# Fitting a nanobody to a DUF2785 protein

The surface this nanobody covers is mostly helical, with greasy side chains lying among charged and polar ones. It belongs to a DUF2785 domain-containing protein from Paenibacillus, and the sequence used may be just one domain. Every structure and outcome here is a computer prediction, with no lab measurement behind it.

Target sequence: MFKRSFSALAAAAVLQKDQNDVRLDQDTVSRLLERVCQYLEMEQDTRGYVEGKGWAHAIAHGADLLAAAVRHPLSPVDGSGWRVLNVVGQTLFKGYVYSDDEDERLIQVLIALLHRKDSGEVNLGLWLQGIAHDLVRIHADEGATLYFFRSRTNVMNFFKTLYFYPAGEEYRKNLEGHILMLQNMI

Starting nanobody: EVQLVESGGGLVQPGGSLRLSCAASGSISGLRSTAWYRQAPGKGRELVAGIRPVGRLKYADSVKGRFTISRDNAKNTLYLQMNSLRPEDTAVYYCAFFVISEDDPIIREYWGQGTLVTVSS

Backbone model:
């Protein structure tokens, strides 16, 4: 975990430096995007107690790397935009409650994606509704477990943070509806 | 109206395999949360495996490593590959589609009629 987080931070710095005076080739940028998506997808749902600071740093650095990769002009986001959104959404369901602004770092990925003209047919509003629905299914299928409440906390924090970002402005009514619905779930 | 039709159930010996299919007729627009549920006699309905729209596969602990859920979005068909079947897997298996649309605040639920799987010597 910690080794991967440190390596992700270094890779993010390289991509960030490279975005304005491109010297990396497209194959390298594509491989980095693929690696960070795989890294974040492979972090498994844990329902027991784990050491939280190391886990949170790995996710935050993975988000930084993903944002840097998405910002890079050679990144192939036209075929990957929905996957990028889903990778971000999946972090909310990993069974750990984030407390050190990881939601703000995840929102930087959304901002990076929305600034891409070639992000494809992503639909942020539908994606937000999909996140809310996942909580509904978790509750219906598994009940009001610790995993459900941890996931709901992450989703609620993410929605509230996005609500106040300019990137979230178009979706504020939808976010209000989702927040109110999720607050009333027992 | 969307209609779900399950197939592939039947009688199989312990250790055998079956592949369930659930074909959706009609047009589905939006995100889909899709799942297989099962109900054994005298038991409540339980989740077996699901594909959630933000990309999480979920398996019941009792079927992990033996069952594989998959989906063909072009054909609107959900599959369940069931390997290493055990007598306790005997149940009626139901597929469900939950359709999520940005324009409709109500999540639409569609359920199949069920297909019987019997695992017995």
């Amino acid at each position: 975990m910690f080794k991967r987080s440190f390596s992700a931070l270094a890779a993010a710095a390289v991509l960030q430096k490279d975005q304005n005076d491109v010297r990396l080739d497209q194959d390298t940028v594509s491989r980095l995007l693929e690696r960070v998506c795989q890294y974040l997808e492979m972090e498994q749902d844990t329902r027991g107690y784990v050491e939280g600071k190391g886990w949170a740093h790995a996710i935050a650095h993975g988000a930084d790397l993903l944002a840097a990769a998405v910002r890079h002009p050679l990144s192939p986001v036209d075929g990957s935009g929905w996957r990028v959104l889903n990778v971000v959404g999946q972090t909310l369901f990993k069974g750990y409650v984030y407390s050190d602004d990881e939601d703000e770092r995840l929102i930087q990925v959304l901002i990076a994606l929305l600034h891409r003209k070639d992000s494809g047919e992503v639909n942020l509003g539908l994606w937000l509704q999909g996140i809310a629905h996942d909580l509904v299914r978790i509750h219906a299928d598994e009940g009001a477990t610790l995993y459900f409440f941890r996931s709901r906390t992450n989703v609620m924090n993410f929605f509230k943070t996005l609500y106040f970002y300019p990137a979230g402005e178009e979706y504020r009514k939808n976010l209000e509806g989702h927040i109110l619905m999720l607050q009333n779930m027992i | 109206e969307v209609q779900l039709v399950e197939s592939g159930g039947g009688l199989v010996q312990p250790g055998g395999s079956l592949r369930l299919s659930c074909a959706a007729s009609g047009s589905i627009s939006g995100l889909r949360s899709t799942a297989w549920y099962r109900q054994a006699p005298g038991k409540g309905r339980e989740l077996v495996a699901g594909i959630r729209p933000v990309g999480r596969l979920k398996y019941a602990d009792s079927v992990k490593g033996r069952f594989t859920i998959s989906r063909d979005n072009a054909k609107n068909t959900l599959y369940l590959q069931m390997n290493s079947l055990r007598p306790e897997d005997t149940a009626v298996y139901y597929c469900a589609f939950f359709v999520i649309s940005e324009d409709d605040p109500i999540i639409r639920e569609y359920w199949g009629q069920g297909t019987l799987v019997t695992v017995s010597s």

Residues are numbered sequentially along each chain, with no antibody scheme. Each round changed the best design so far, the incumbent, and was compared with it.

Round 1. K58R changed a CDR2 lysine that formed a salt bridge with the target's Glu142. Basically, it pushed predicted binding nowhere. Arginine kept the bridge and added contact with the target's Tyr147, so either positive side chain seemed to serve. The starting design remained the incumbent.

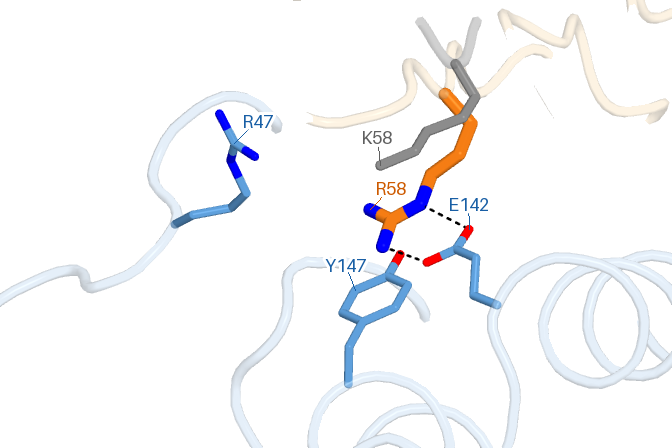
K58R near the target's Arg47, Glu142 and Tyr147, with the old side chain gray, the new one orange and target residues blue. The close-ups each come from a single predicted structure, whose polar contacts are dashed; the description keeps to bonds found in a majority of the models.

Round 2. L31I changed a CDR1 leucine resting on the target's Trp82 and Leu126, and F98M a CDR3 phenylalanine lying against its His133 and Arg137. The result was predicted to be a far looser binder than the incumbent and was dropped. The pose shifted, Ile31 found no stable contact, and Met98 kept only Arg137. Losing packing at both sites may have unseated the nanobody, though neither change was tested alone.

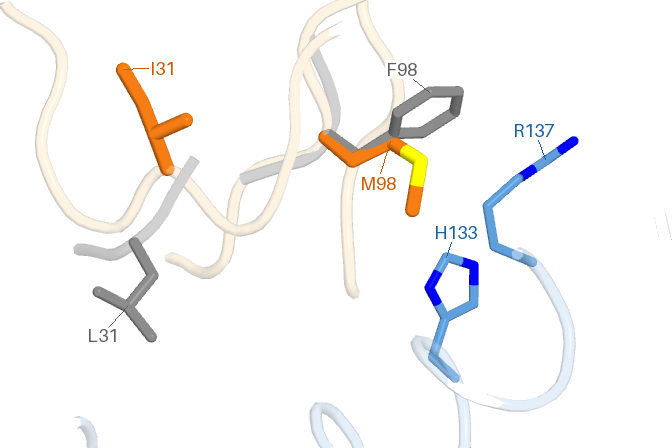
F98M and L31I with the target's His133 and Arg137, the old binder laid onto the new pose.

Round 3. G55F and S101E replaced a CDR2 glycine grazing the target's Gln90 and a CDR3 serine grazing its Leu126 and Gln129. Predicted binding strength seemed level with the incumbent's, and neither was kept. Phe55 hydrogen-bonded to Gln90 through backbone, which needs no aromatic ring, and Glu101 stayed peripheral.

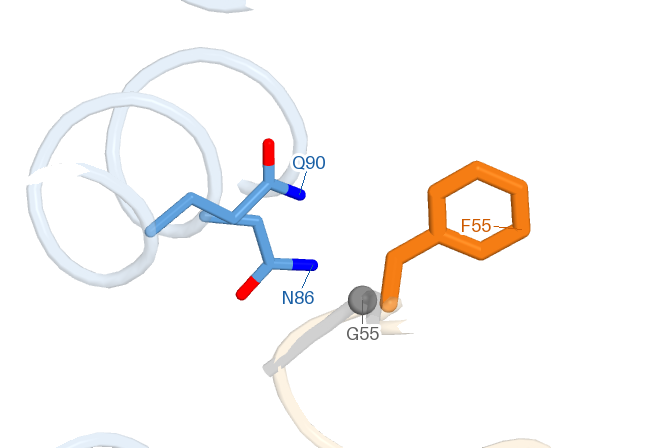
G55F beside the target's Asn86 and Gln90.

Round 4. R52L, K58R, P105Y and I107V came together. In CDR2, Arg52 had lain against the target's Asp134 and Ile138 and bridged to Asp141 and Glu142, while Lys58 paired with Glu142. In CDR3, Pro105 had no regular partner and Ile107 touched the target's His133. When this set was modeled, the complex was stabilized, making a new incumbent.

Leu52 nestled against Asp134, Arg137 and Ile138, and Arg58 bridged to both Asp141 and Glu142, despite approaching the like-charged Arg137. Tyr105 spread over the target's Gly125, Leu126 and Gln129 and hydrogen-bonded to Asn123, while Val107 made only light contact. Covering more surface while still pairing the acids plausibly helped, but no single change can be credited.

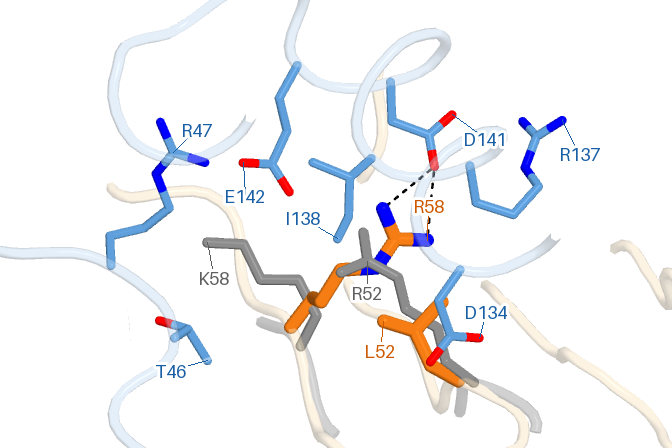
R52L and K58R among the target's Asp134, Arg137, Ile138, Asp141 and Glu142.

Round 5. L52I altered the leucine sitting on the target's Asp134, Arg137 and Ile138. The change was expected to leave the complex about as strong as before, and leucine stayed. Isoleucine retained only Asp134, suggesting that a snug fit here was not essential.

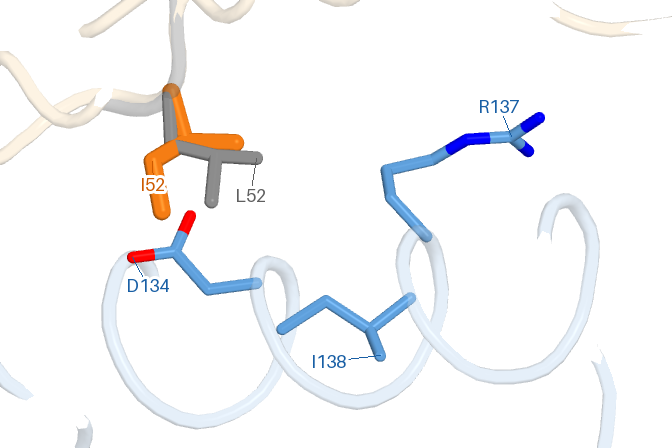
L52I with the target's Asp134, Arg137 and Ile138.

Round 6. R56V changed a CDR2 arginine that by now leaned on the target's Phe93 and hydrogen-bonded to Tyr147. F98Y added a hydroxyl to the ring against the target's His133 and Arg137. The short version: likely better binding in the model, and both joined the incumbent.

Val56 settled on the target's Gln90 and Phe93, and Tyr98 kept the ring contacts while gaining a hydrogen bond to Arg137. The binder's Arg58 moved away from Arg137 and Asp141 and onto Tyr147. The gain could have come from greasy packing, the new bond or relief of charge repulsion.

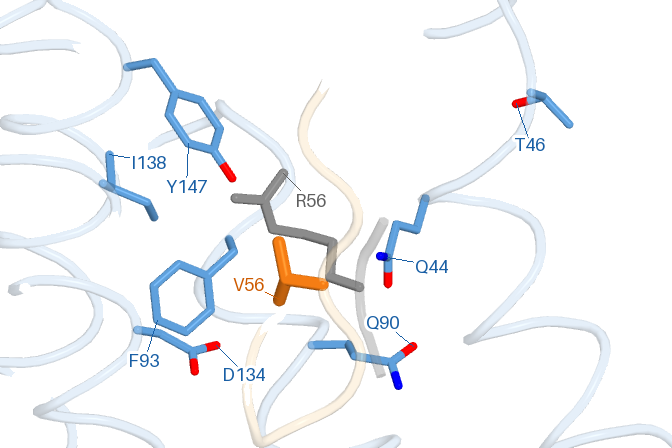
R56V near the target's Gln90, Phe93 and Tyr147.

Round 7. V54D changed a CDR2 valine that touched the target's Asn86, Gly89 and Ile131 and made a backbone hydrogen bond with Gln90. V56W enlarged the valine on Gln90 and Phe93. Basically, the pair pushed predicted binding sharply downward and was discarded. No reliable pose emerged, so the cause is conjecture: aspartate may have been costly to bury near the target's Asp134, or tryptophan too bulky.

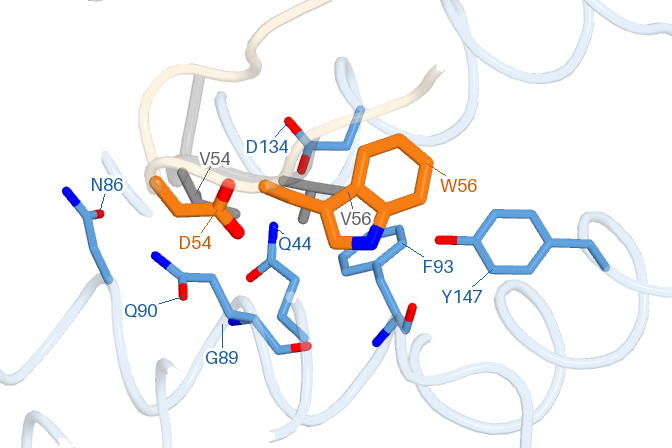
V54D and V56W laid onto the earlier design's pose, near the target's Asn86, Gly89, Gln90, Phe93 and Asp134.

Round 8. E102P replaced a CDR3 glutamate resting on the target's Leu126. The variant was predicted to bind about as tightly as the incumbent, which stood. Proline only brushed Leu126 and Asn123, so the glutamate had probably contributed little.

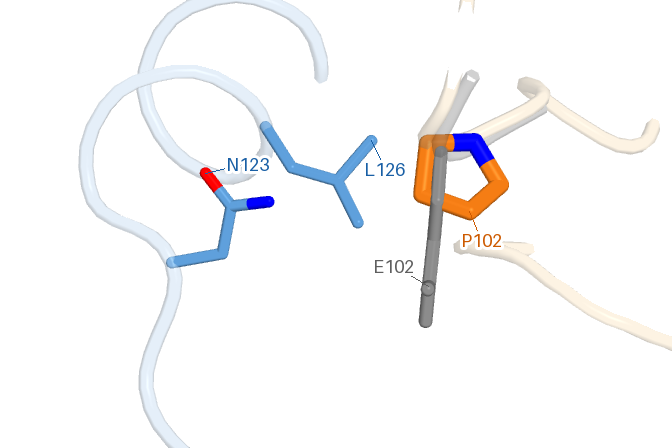
E102P next to the target's Asn123 and Leu126.

Round 9. L52F, P53I, L57V and R58V reworked CDR2. Leu52 had touched the target's Asp134, Arg137 and Ile138, and Pro53 its Gly130, His133 and Asp134. Leu57 had no regular partner, while Arg58 met Ile138, Glu142 and Tyr147. Predicted binding strength seemed unchanged, and the set was left behind.

Phe52 kept leucine's partners, Ile53 gained a backbone hydrogen bond to Asp134, and neither new valine engaged the target. That bond may have offset the lost salt bridge to Glu142.

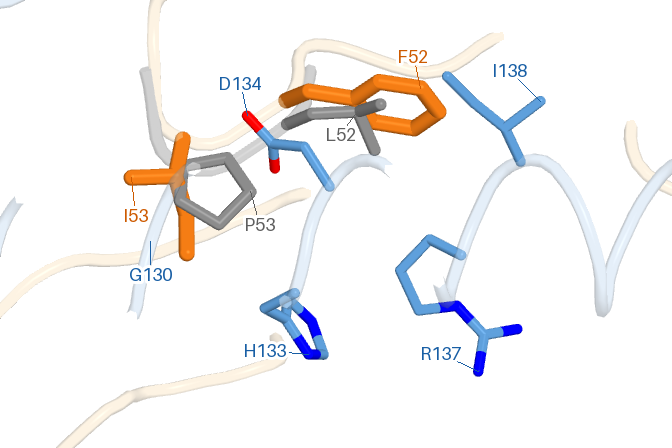
P53I and L52F along the target's Gly130, His133, Asp134, Arg137 and Ile138.

Round 10. L52K, V54N, V56I and V107H changed four aliphatic residues. Leu52 had sat on the target's Asp134, Arg137 and Ile138, Val54 around Gly89, Val56 on Gln90 and Phe93, and Val107 on His133. When they were modeled, the complex was severely destabilized, and the incumbent stayed.

There was no trustworthy pose to inspect. Putting several polar groups into packed sites may have been too costly, though position 52 had accommodated a positive charge in the starting design.

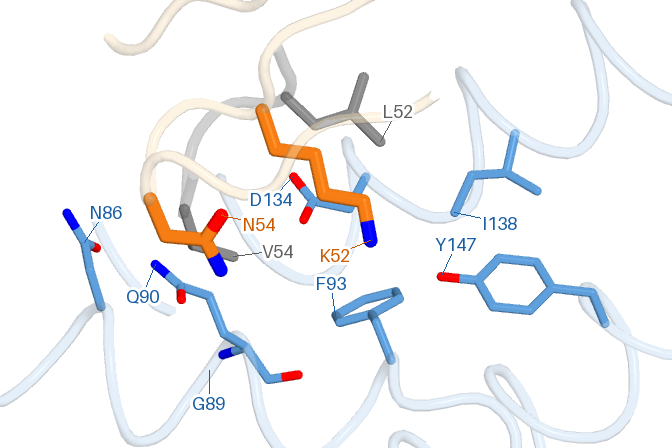
V54N and L52K laid onto the earlier design's pose, near the target's Asn86, Gly89, Gln90, Asp134 and Ile138.

Round 11. L31V shortened the leucine on the target's Leu126, and Y105R replaced the tyrosine covering its Gly125, Leu126 and Gln129. The pair was expected to leave the complex's strength unchanged and was not adopted. Val31 reached both Trp82 and Leu126 on the target, while Arg105 lay along Leu126 and Gln129 and hydrogen-bonded to Asn123. A long side chain with a polar tip could apparently stand in for tyrosine.

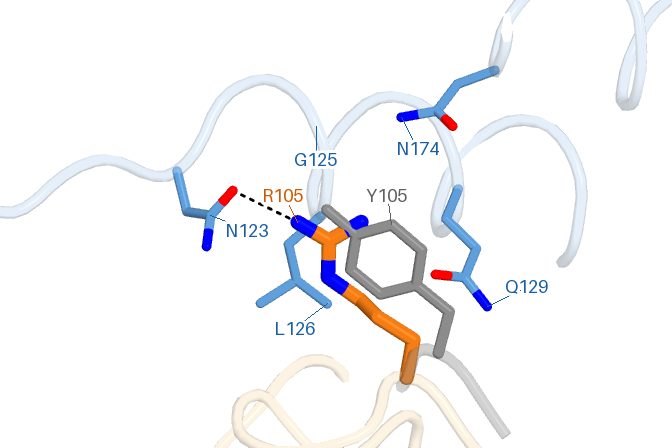
Y105R with the target's Asn123, Gly125, Leu126 and Gln129.

Round 12. R32Y swapped a CDR1 arginine that had no lasting contact with the target. The short version: likely no change in predicted binding, so arginine stayed. Tyrosine found no partner either, consistent with a position outside the interface in this pose.

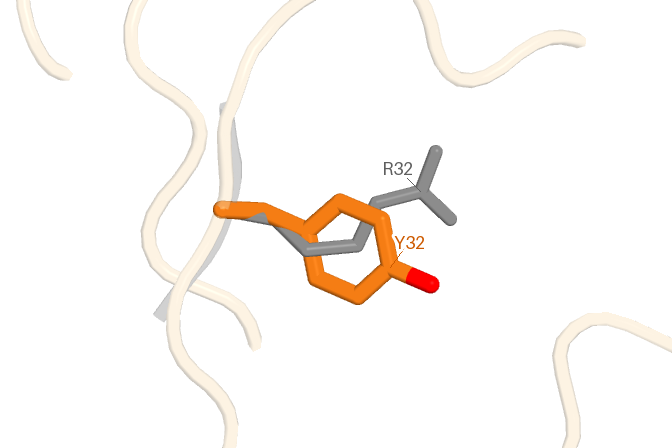
R32Y, with no target residue close enough to be drawn.

Round 13. L52D and Y98E put acids in place of the leucine on the target's Asp134, Arg137 and Ile138 and the tyrosine on its His133 and Arg137. Basically, they pushed predicted binding far downward and were dropped. The model gave no dependable pose. Repulsion between Asp52 and the target's nearby acids is one plausible cause, and loss of the ring at 98 another.

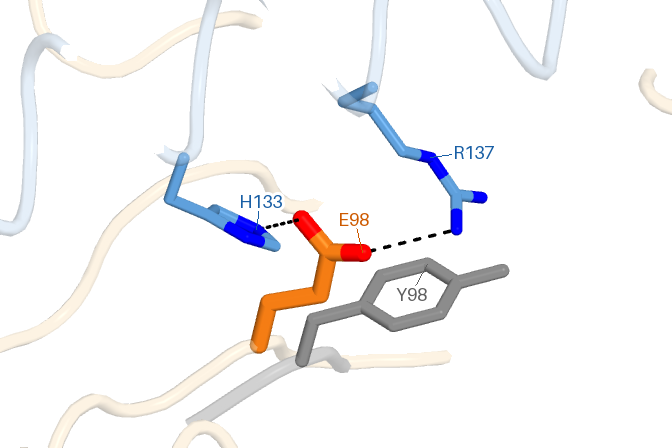
Y98E with the target's His133 and Arg137.

Round 14. P53V replaced the proline lying on the target's Gly130, His133 and Asp134. The resulting nanobody was predicted to be a tighter binder and became the incumbent. Val53 kept Gly130 and Asp134 and made a backbone hydrogen bond with the latter, while the binder's Ser33 gained a hydrogen bond to His133.

Proline lacks a backbone NH, so supplying one beside an aspartate probably helped. Ile53 had made such a bond in round 9, where accompanying changes may have masked its benefit.

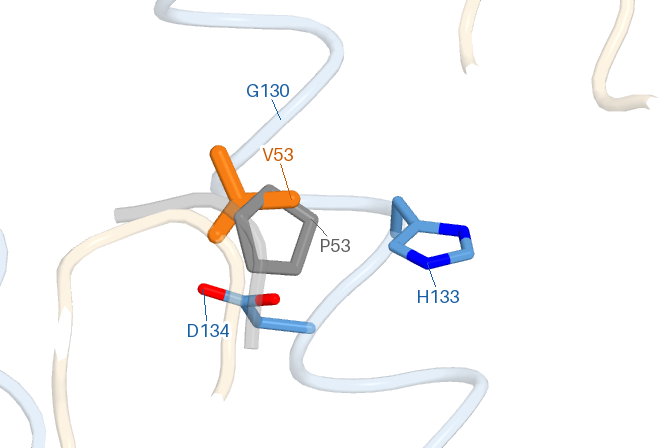
P53V against the target's Gly130, His133 and Asp134.

Round 15. V54Y enlarged the valine on the target's Gly89, Gln90 and Phe93, and Y98E replaced the tyrosine on its His133 and Arg137. Predicted binding strength seemed lower than the incumbent's, and neither was kept.

Tyr54 reached additional target residues and Glu98 formed a salt bridge with Arg137, but the binder's Leu31 lost Trp82 and Leu126, and Ser33 lost its bond to His133. The new contacts perhaps failed to repay the loss of the ring and of that CDR1 grip.

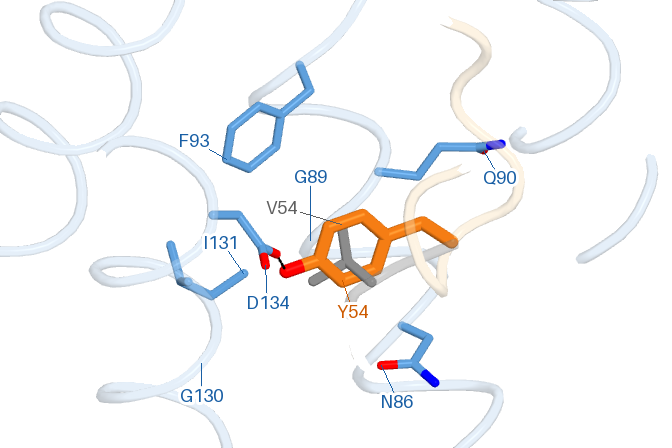
V54Y among the target's Asn86, Gly89, Gln90, Phe93, Ile131 and Asp134.

The best design came from round 14 and carried R52L, P53V, R56V, K58R, F98Y, P105Y and I107V. It was predicted to bind far better than the start, with a confidently modeled interface.

Final nanobody: EVQLVESGGGLVQPGGSLRLSCAASGSISGLRSTAWYRQAPGKGRELVAGILVVGVLRYADSVKGRFTISRDNAKNTLYLQMNSLRPEDTAVYYCAFYVISEDDYIVREYWGQGTLVTVSS

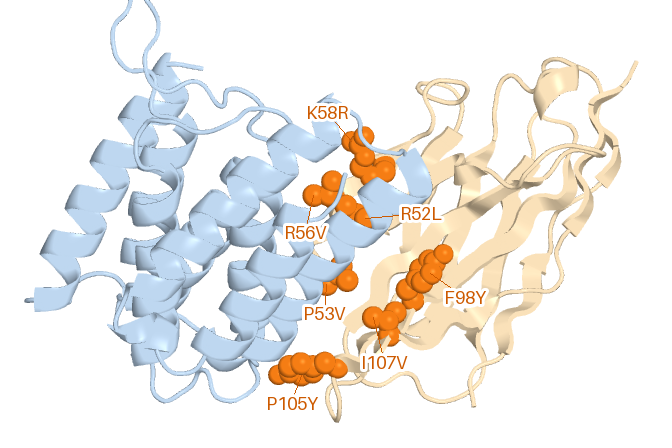
The whole final complex, with the target pale blue, the binder pale orange and side chains that differ from the start as orange spheres.

## What this target wants

The predictions favor a compact, greasy CDR2 along the target's helices: valines at binder positions 54 and 56 by the target's Gln90 and Phe93, and a hydrophobic residue at 52 by Asp134 and Ile138. The one gain traced to a single change was valine at 53, whose backbone could bond to Asp134.

They also favor an aromatic ring at binder position 98 against the target's His133 and Arg137, with tyrosine adding a hydrogen bond. Around the target's Leu126, the binder did well with an aliphatic residue at 31 and tyrosine or arginine at 105. A positive residue at 58 suited the target's Glu142, though it was not indispensable. The binder's Ser33, Tyr37, Leu47 and Ile100 also carried the interface but were never varied.

The predictions argue against acids at binder positions 52, 54 or 98, against replacing Val54 with something polar or bulky, and against giving up the ring at 98. Each of those warnings rests on changes made in combination.